Nanobody substitutions at a helical site on phage regulatory protein CII

A binder at this site faces two kinds of chemistry: nonpolar side chains that can be buried, and charged ones, mostly arginine and lysine, that need either water or a polar partner. The target is phage regulatory protein CII (CP76) from an unclassified Rhizobium, possibly a single domain of it, and the binder is a 126-residue nanobody. All structures here are predictions, and the binding outcomes are computed from them rather than measured.

Target sequence: MRLKSDHLRGISAEEVRTIKKATEAAYRLAGGVSVVTTRTRASISQLSKYASTNAENDETLIPLDIAVEVDRAAGSPIILTAYGEILGFQLVAAAPAEELEGAVTEADAHMIARKAMGLAEEIFSALEDNVIDALEKRTIIDKCHRLKRLVRDMVKRLGGA

Starting nanobody: EVQLVESGGGLVQPGGSLRLSCAASGRSDDLEVMAWYRQAPGKGRELVAGIILDFFKTYADSVKGRFTISRDNAKNTLYLQMNSLRPEDTAVYYCAASKEVTKETLVGNPDYFDYWGQGTLVTVSS

In the starting model, the binder's CDR2 loop rests F55 and F56 on the target surface around I78, T81 and A82, while binder D54 pairs with target K21. E32 in CDR1 forms a salt bridge with target R28, and CDR3 reaches target residues including L29, K115, R146 and R149. Each design is made from, and compared with, the best design so far, called the incumbent.

(1) In the computational screen, K99L+D111N+Y112S is predicted to leave binding about unchanged. In CDR3, N111 loses the backbone hydrogen bond to target R149, S112 gives up the tyrosine's packing against target L150 and D153, and position 99 has no steady contact either way. The pose shifts, and the lost contacts appear dispensable. The starting design remains the incumbent.

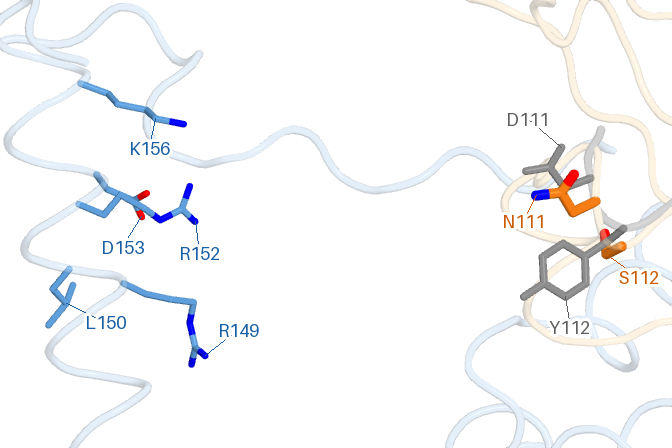
Y112S and D111N near target R149, L150 and D153, with old side chains gray, new ones orange and target residues blue. Here and below, any dashes link polar atoms that lie close in one sampled model; the text counts only contacts that most of the models share.

(2) When E100K+T102S is assessed, the variant is predicted to bind more strongly than the incumbent. Binder E100 loses its salt bridges to target R114 and K115, and the new lysine sits near the like-charged target R28. Position 102 still only grazes target L29. Elsewhere, binder K103 gains packing against L29 and binder D54 loses its salt bridge. These mostly unfavorable changes do not explain the gain. Both substitutions are carried forward.

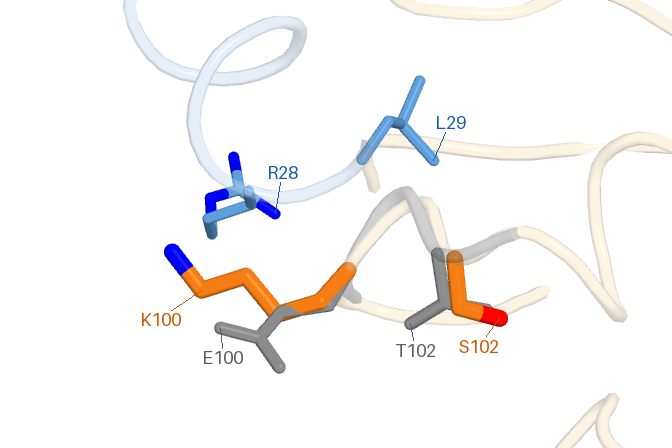
E100K and T102S beside target R28 and L29, with the old binder laid onto the new pose.

(3) The predicted outcome of L53D+L106F is a large loss of binding. In the incumbent, L53 of CDR2 lies against target K21, and L106 of CDR3 brushes target S76. The variant cannot be placed reliably, so its contacts are unknown. Aspartate might seem a natural partner for lysine, but position 53 may instead need to cover the lysine's hydrocarbon stem. Neither substitution is isolated.

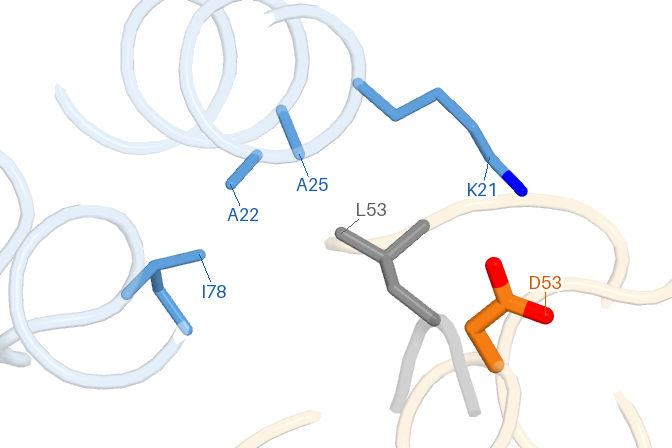
L53D on the earlier design's pose, near target K21, A22, A25 and I78.

(4) The screen predicts that F56M+K103S+L106Y weakens binding. Binder F56 covers target P77, I78 and T81, whereas methionine reaches only T81. S103 loses the lysine's hydrogen bond to the target A74 backbone and most of its contact with L29, and Y106 finds no steady partner. The shifted pose restores the salt bridge from binder D54 to target K21, apparently without repaying the lost packing.

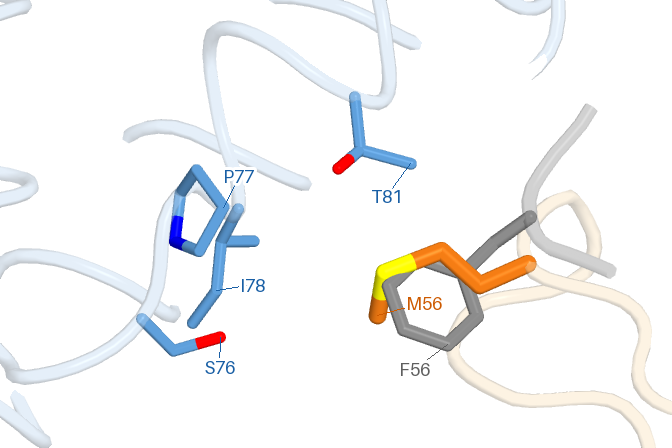
F56M beside target S76, P77, I78 and T81.

(5) The K103E+L106D+Y112S variant is computed to bind more strongly than the incumbent. In a shifted pose, binder position 103 leaves target L29 and A74, makes a backbone-to-backbone hydrogen bond with R28, and packs against G31 and H145. Binder D106 meets target R152, while position 112 stays out of contact. In CDR2, I52 and F55 gain packing against target I78. The added acidity plausibly suits this basic surface, and all three substitutions are kept.

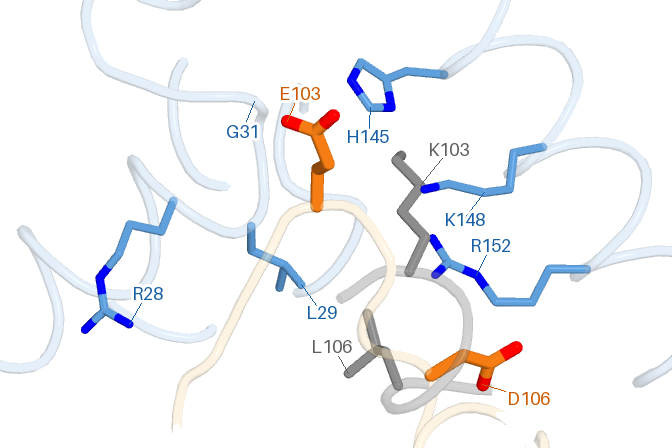
K103E and L106D near target R28, G31, H145 and R152, with the old binder laid onto the new pose.

(6) The modelled outcome of F56R+S102F+E104R is a severe loss of binding. No dependable pose emerges. In the incumbent, F56 covers target S76, P77, I78 and T81, while S102 and E104 make only glancing contacts. Arginine probably suits that uncharged patch poorly, although bulk at 102 or a positive charge near target K148 could also contribute.

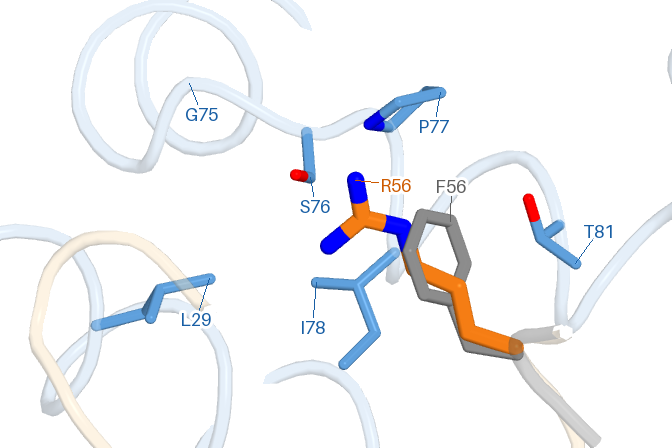
F56R on the earlier design's pose, near target S76, P77, I78 and T81.

(7) In the screen, L53D+F56L+E103Y is predicted to weaken binding greatly. The substitutions alter three contact points together: the leucine against target K21, the ring over target S76 to T81, and the glutamate beside target G31 and H145. Without a reliable pose, the damage cannot be apportioned, though both designs containing L53D have fared alike.

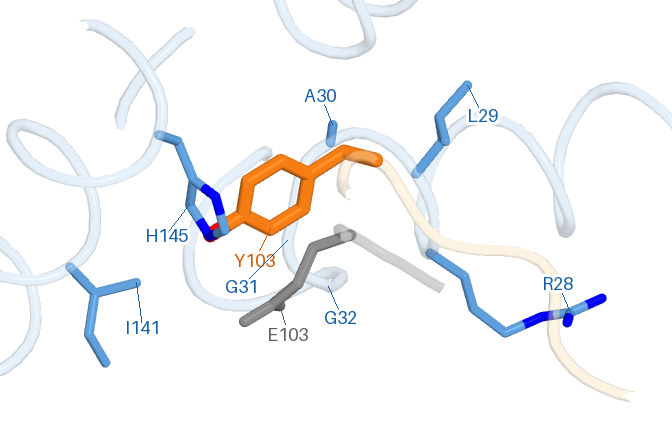
E103Y on the earlier design's pose, near target R28, G31 and H145.

(8) For F55R+T105V+D106P, binding is predicted to be far weaker than the incumbent's. Binder F55 normally sits among target A22, I78, T81, A82 and E85, with T105 against target L29 and D106 against target R152. The variant has no trustworthy placement. Burying arginine in a largely nonpolar patch is a plausible cost despite the nearby E85, and proline may also distort CDR3.

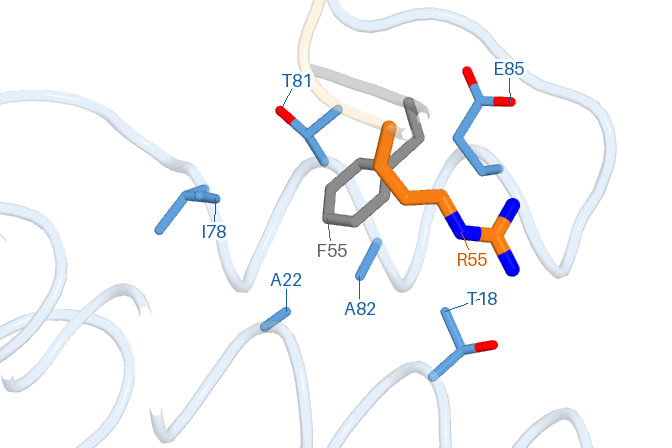
F55R on the earlier design's pose, among target A22, I78, T81, A82 and E85.

(9) The computed outcome of E104G is a large gain in binding. The CDR3 glutamate only skims target K148, whereas the glycine backbone hydrogen-bonds to target D142. Binder S102 and the E103 backbone also gain hydrogen bonds to D142, and E103 forms a salt bridge with target K143. Glycine's small size and backbone freedom probably let the loop settle against this helix. This design becomes the incumbent.

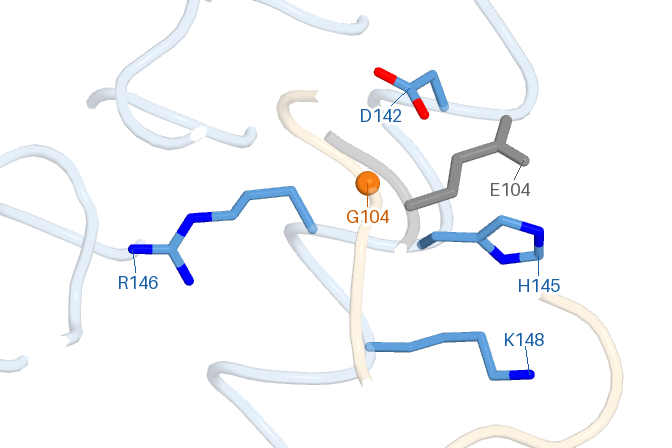
E104G beside target D142, H145, R146 and K148.

(10) G108Y is predicted in the screen to weaken binding sharply. The CDR3 glycine lies just within reach of target R152, but the tyrosine makes no steady contact. The pose shifts, separating binder V101 from target A25 and breaking the hydrogen bonds from binder S102 to target D142 and from binder E103 to target R28. In this sequence context, the ring appears to disturb the loop's fit.

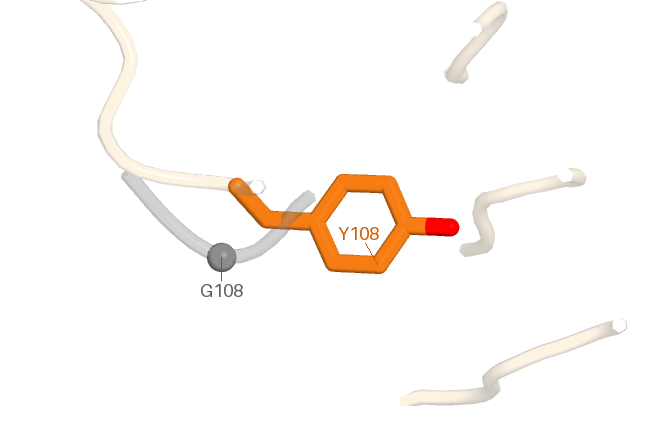
G108Y with the old binder laid onto the new pose and no target residue close enough to draw.

(11) The K100N+G104P+G108S variant is expected to bind much less strongly than the incumbent. Its placement is unresolved. Binder K100 and G108 have only marginal contacts beforehand, whereas G104 bonds to target D142. Proline restricts the backbone and lacks an amide hydrogen, which makes G104P a likely but unproven cause.

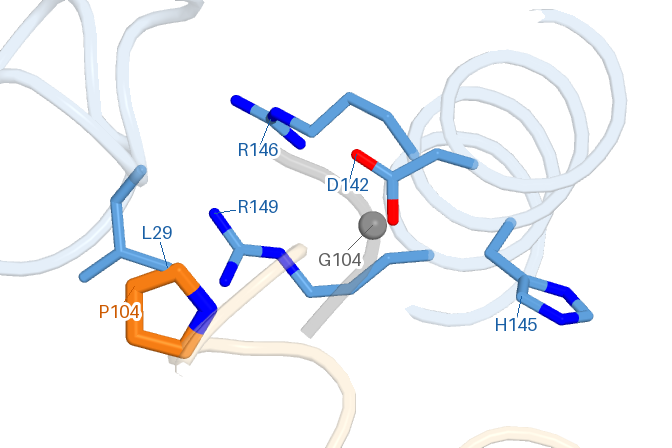
G104P on the earlier design's pose, near target D142, H145, R146 and R149.

(12) The predicted result of I52V+L53V+S102A is a large loss of binding. Each side chain becomes smaller: V52 no longer reaches target I78, V53 only brushes target K21 and A25, and A102 loses the hydrogen bond to target D142. Binder E103 also loses its bonds to target D142 and K143. Even conservative trimming, applied to both loops together, seems to loosen neighboring contacts.

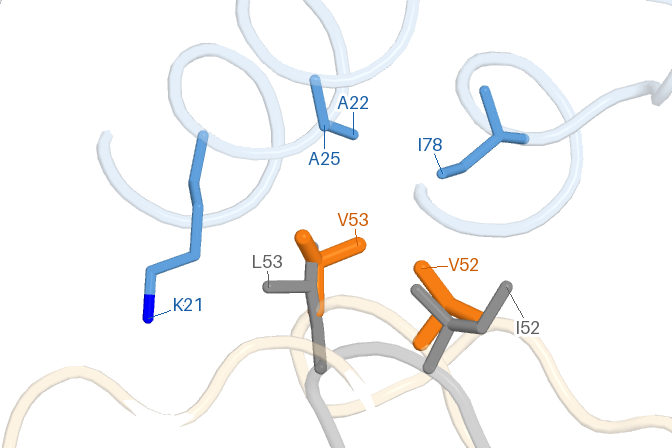
L53V and I52V beside target K21, A22, A25 and I78.

(13) The screen predicts much weaker binding for T58D+S102T+D111S. Position 58 in CDR2 has no steady contact before or after. T102 retains a hydroxyl yet loses the bond to target D142, as does the binder's E103 backbone, perhaps because the added methyl crowds the loop. S111 also forfeits a salt bridge that D111 makes with target K148 in the incumbent, so the cause may be shared.

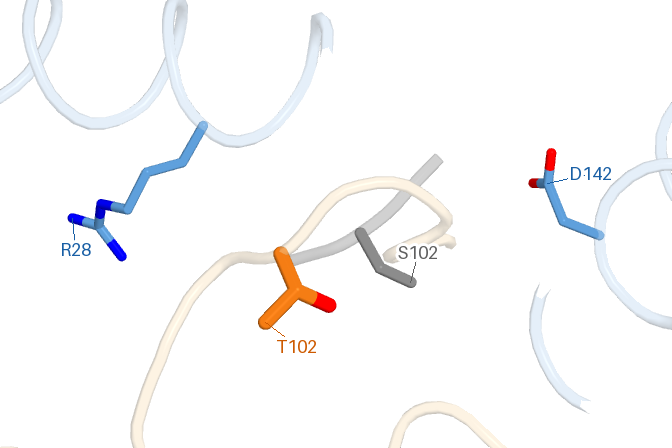
S102T near target R28 and D142.

(14) With S102T+E103K+G104E, the variant is modelled to bind far less strongly than the incumbent. All three positions lose their hydrogen bonds to target D142. Reversing the charge at 103 replaces salt bridges to target K115 and K143 with contacts to target L29, and the shifted pose parts binder D106 from target R149 and R152. The segment from 102 to 104 appears to work as a unit.

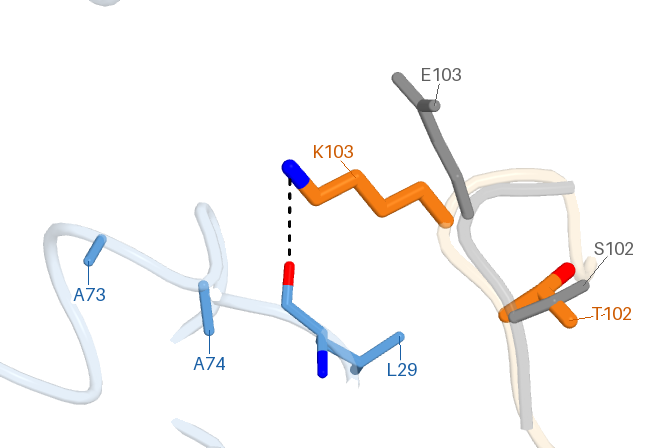
E103K and S102T near target L29, A73 and A74, with the old binder laid onto the new pose.

(15) The computed outcome of D29S+G108Y is a steep loss of binding. Binder position 29, in CDR1, has no steady contact with either side chain. Y108 again finds no partner, and the pose moves, costing the contacts of binder F55, V101 and S102 with target A22, A25 and D142, respectively. The resemblance to design 10 points to the tyrosine.

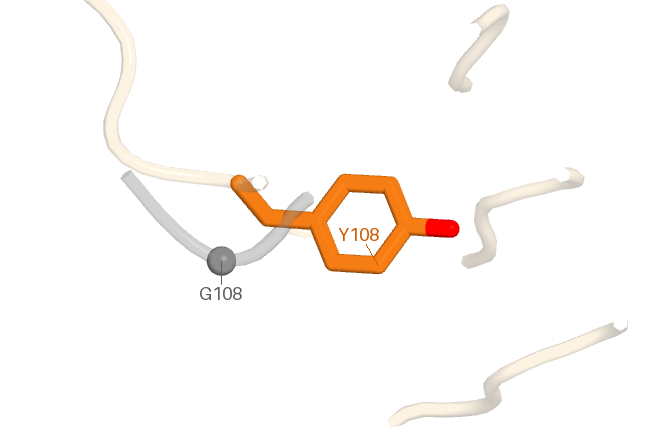
G108Y, with no target residue near enough to show and the old binder laid onto the new pose.

(16) In the screen, K99L+G108Y+F113Y is predicted to strengthen binding. Here Y108 packs against target R152, whose flat guanidinium group can suit an aromatic ring, and binder E103 no longer sits close to the like charge of target D142. Positions 99 and 113 have no steady target contact before or after. Because G108Y alone fares badly, one or both companions probably help shape CDR3 to accommodate the ring. All three substitutions are carried forward.

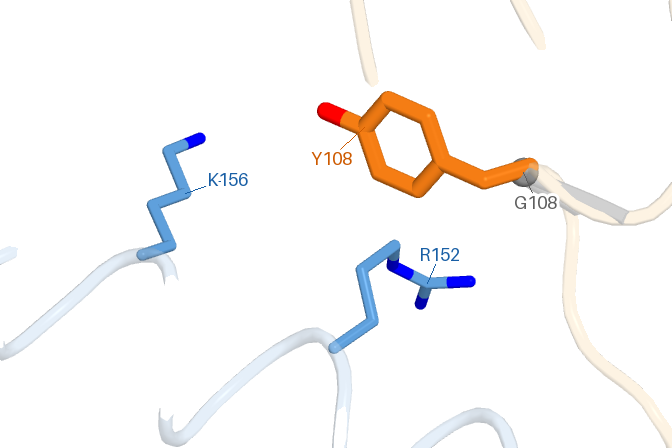
G108Y beside target R152 and K156.

(17) The E103M+G104R+Y108E variant is predicted to bind much more weakly than the incumbent. M103 keeps the backbone bond to target R28 but cannot form the salt bridges to K115 and K143. R104 approaches the like-charged target R138, and the hydrogen bonds from binder positions 102 to 104 to target D142 disappear. A new salt bridge between E108 and target R152 evidently does not compensate.

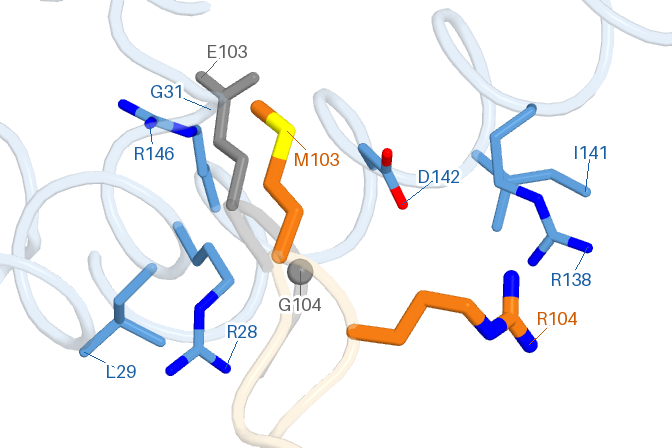
E103M and G104R near target R28, G31, R138, D142 and R146.

(18) The modelled outcome of D111M is a large loss of binding. In this incumbent, the CDR3 aspartate only grazes target H145, and methionine makes similarly light contact with target R138 and I141. Binder N109 gains a hydrogen bond to H145, and binder L53 replaces F55 against target A22. These modest changes do not explain the loss, although removing a negative charge near a basic surface may matter.

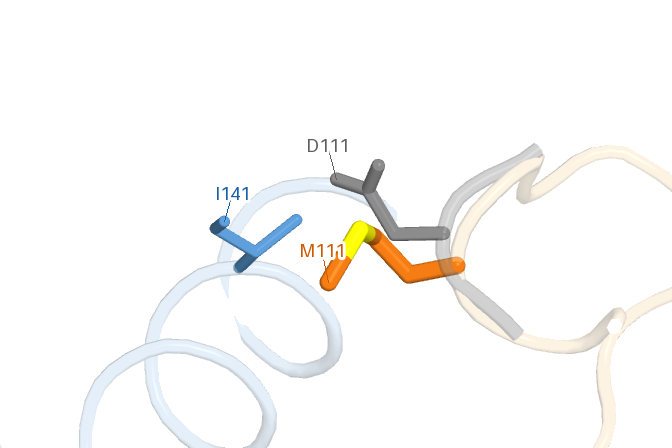
D111M near target I141, with the old binder laid onto the new pose.

Design 16 is the best overall, carrying K99L+E100K+T102S+K103E+E104G+L106D+G108Y+Y112S+F113Y. It is predicted to bind far more strongly than the starting nanobody, and its interface is modelled with confidence.

Final nanobody: EVQLVESGGGLVQPGGSLRLSCAASGRSDDLEVMAWYRQAPGKGRELVAGIILDFFKTYADSVKGRFTISRDNAKNTLYLQMNSLRPEDTAVYYCAASLKVSEGTDVYNPDSYDYWGQGTLVTVSS

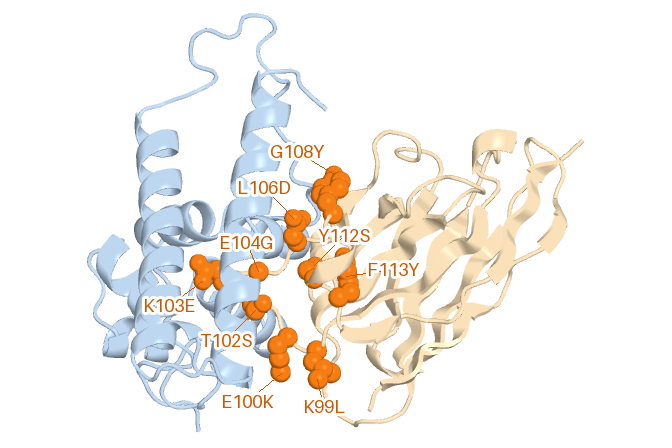
The whole final complex, with the target pale blue, the binder pale orange and side chains that differ from the start as orange spheres.

The predictions favor a binder with a nonpolar CDR2 and a closely fitted, partly acidic CDR3. In CDR2, they favor aromatic F55 and F56 over the target patch around I78 and T81, supported by full-sized aliphatic residues at 52 and 53. Nearby, binder V101 covers target A25 and L29, and binder E32 pairs with target R28, although neither position is varied.

In CDR3, they favor serine at 102, glutamate at 103 and glycine at 104, which together hydrogen-bond to target D142 while the glutamate pairs with target K115 and K143. The glycine is the only gain traced to a single substitution. Aspartate is preferred at 111, and binder D106 and Y108 engage target R152, the tyrosine helping only in the company of K99L+F113Y. Mostly on the evidence of combined substitutions, the predictions disfavor charged or smaller residues at the nonpolar CDR2 contacts, replacement of S102, loss of the acid at 103, and a bulky or rigid residue at 104.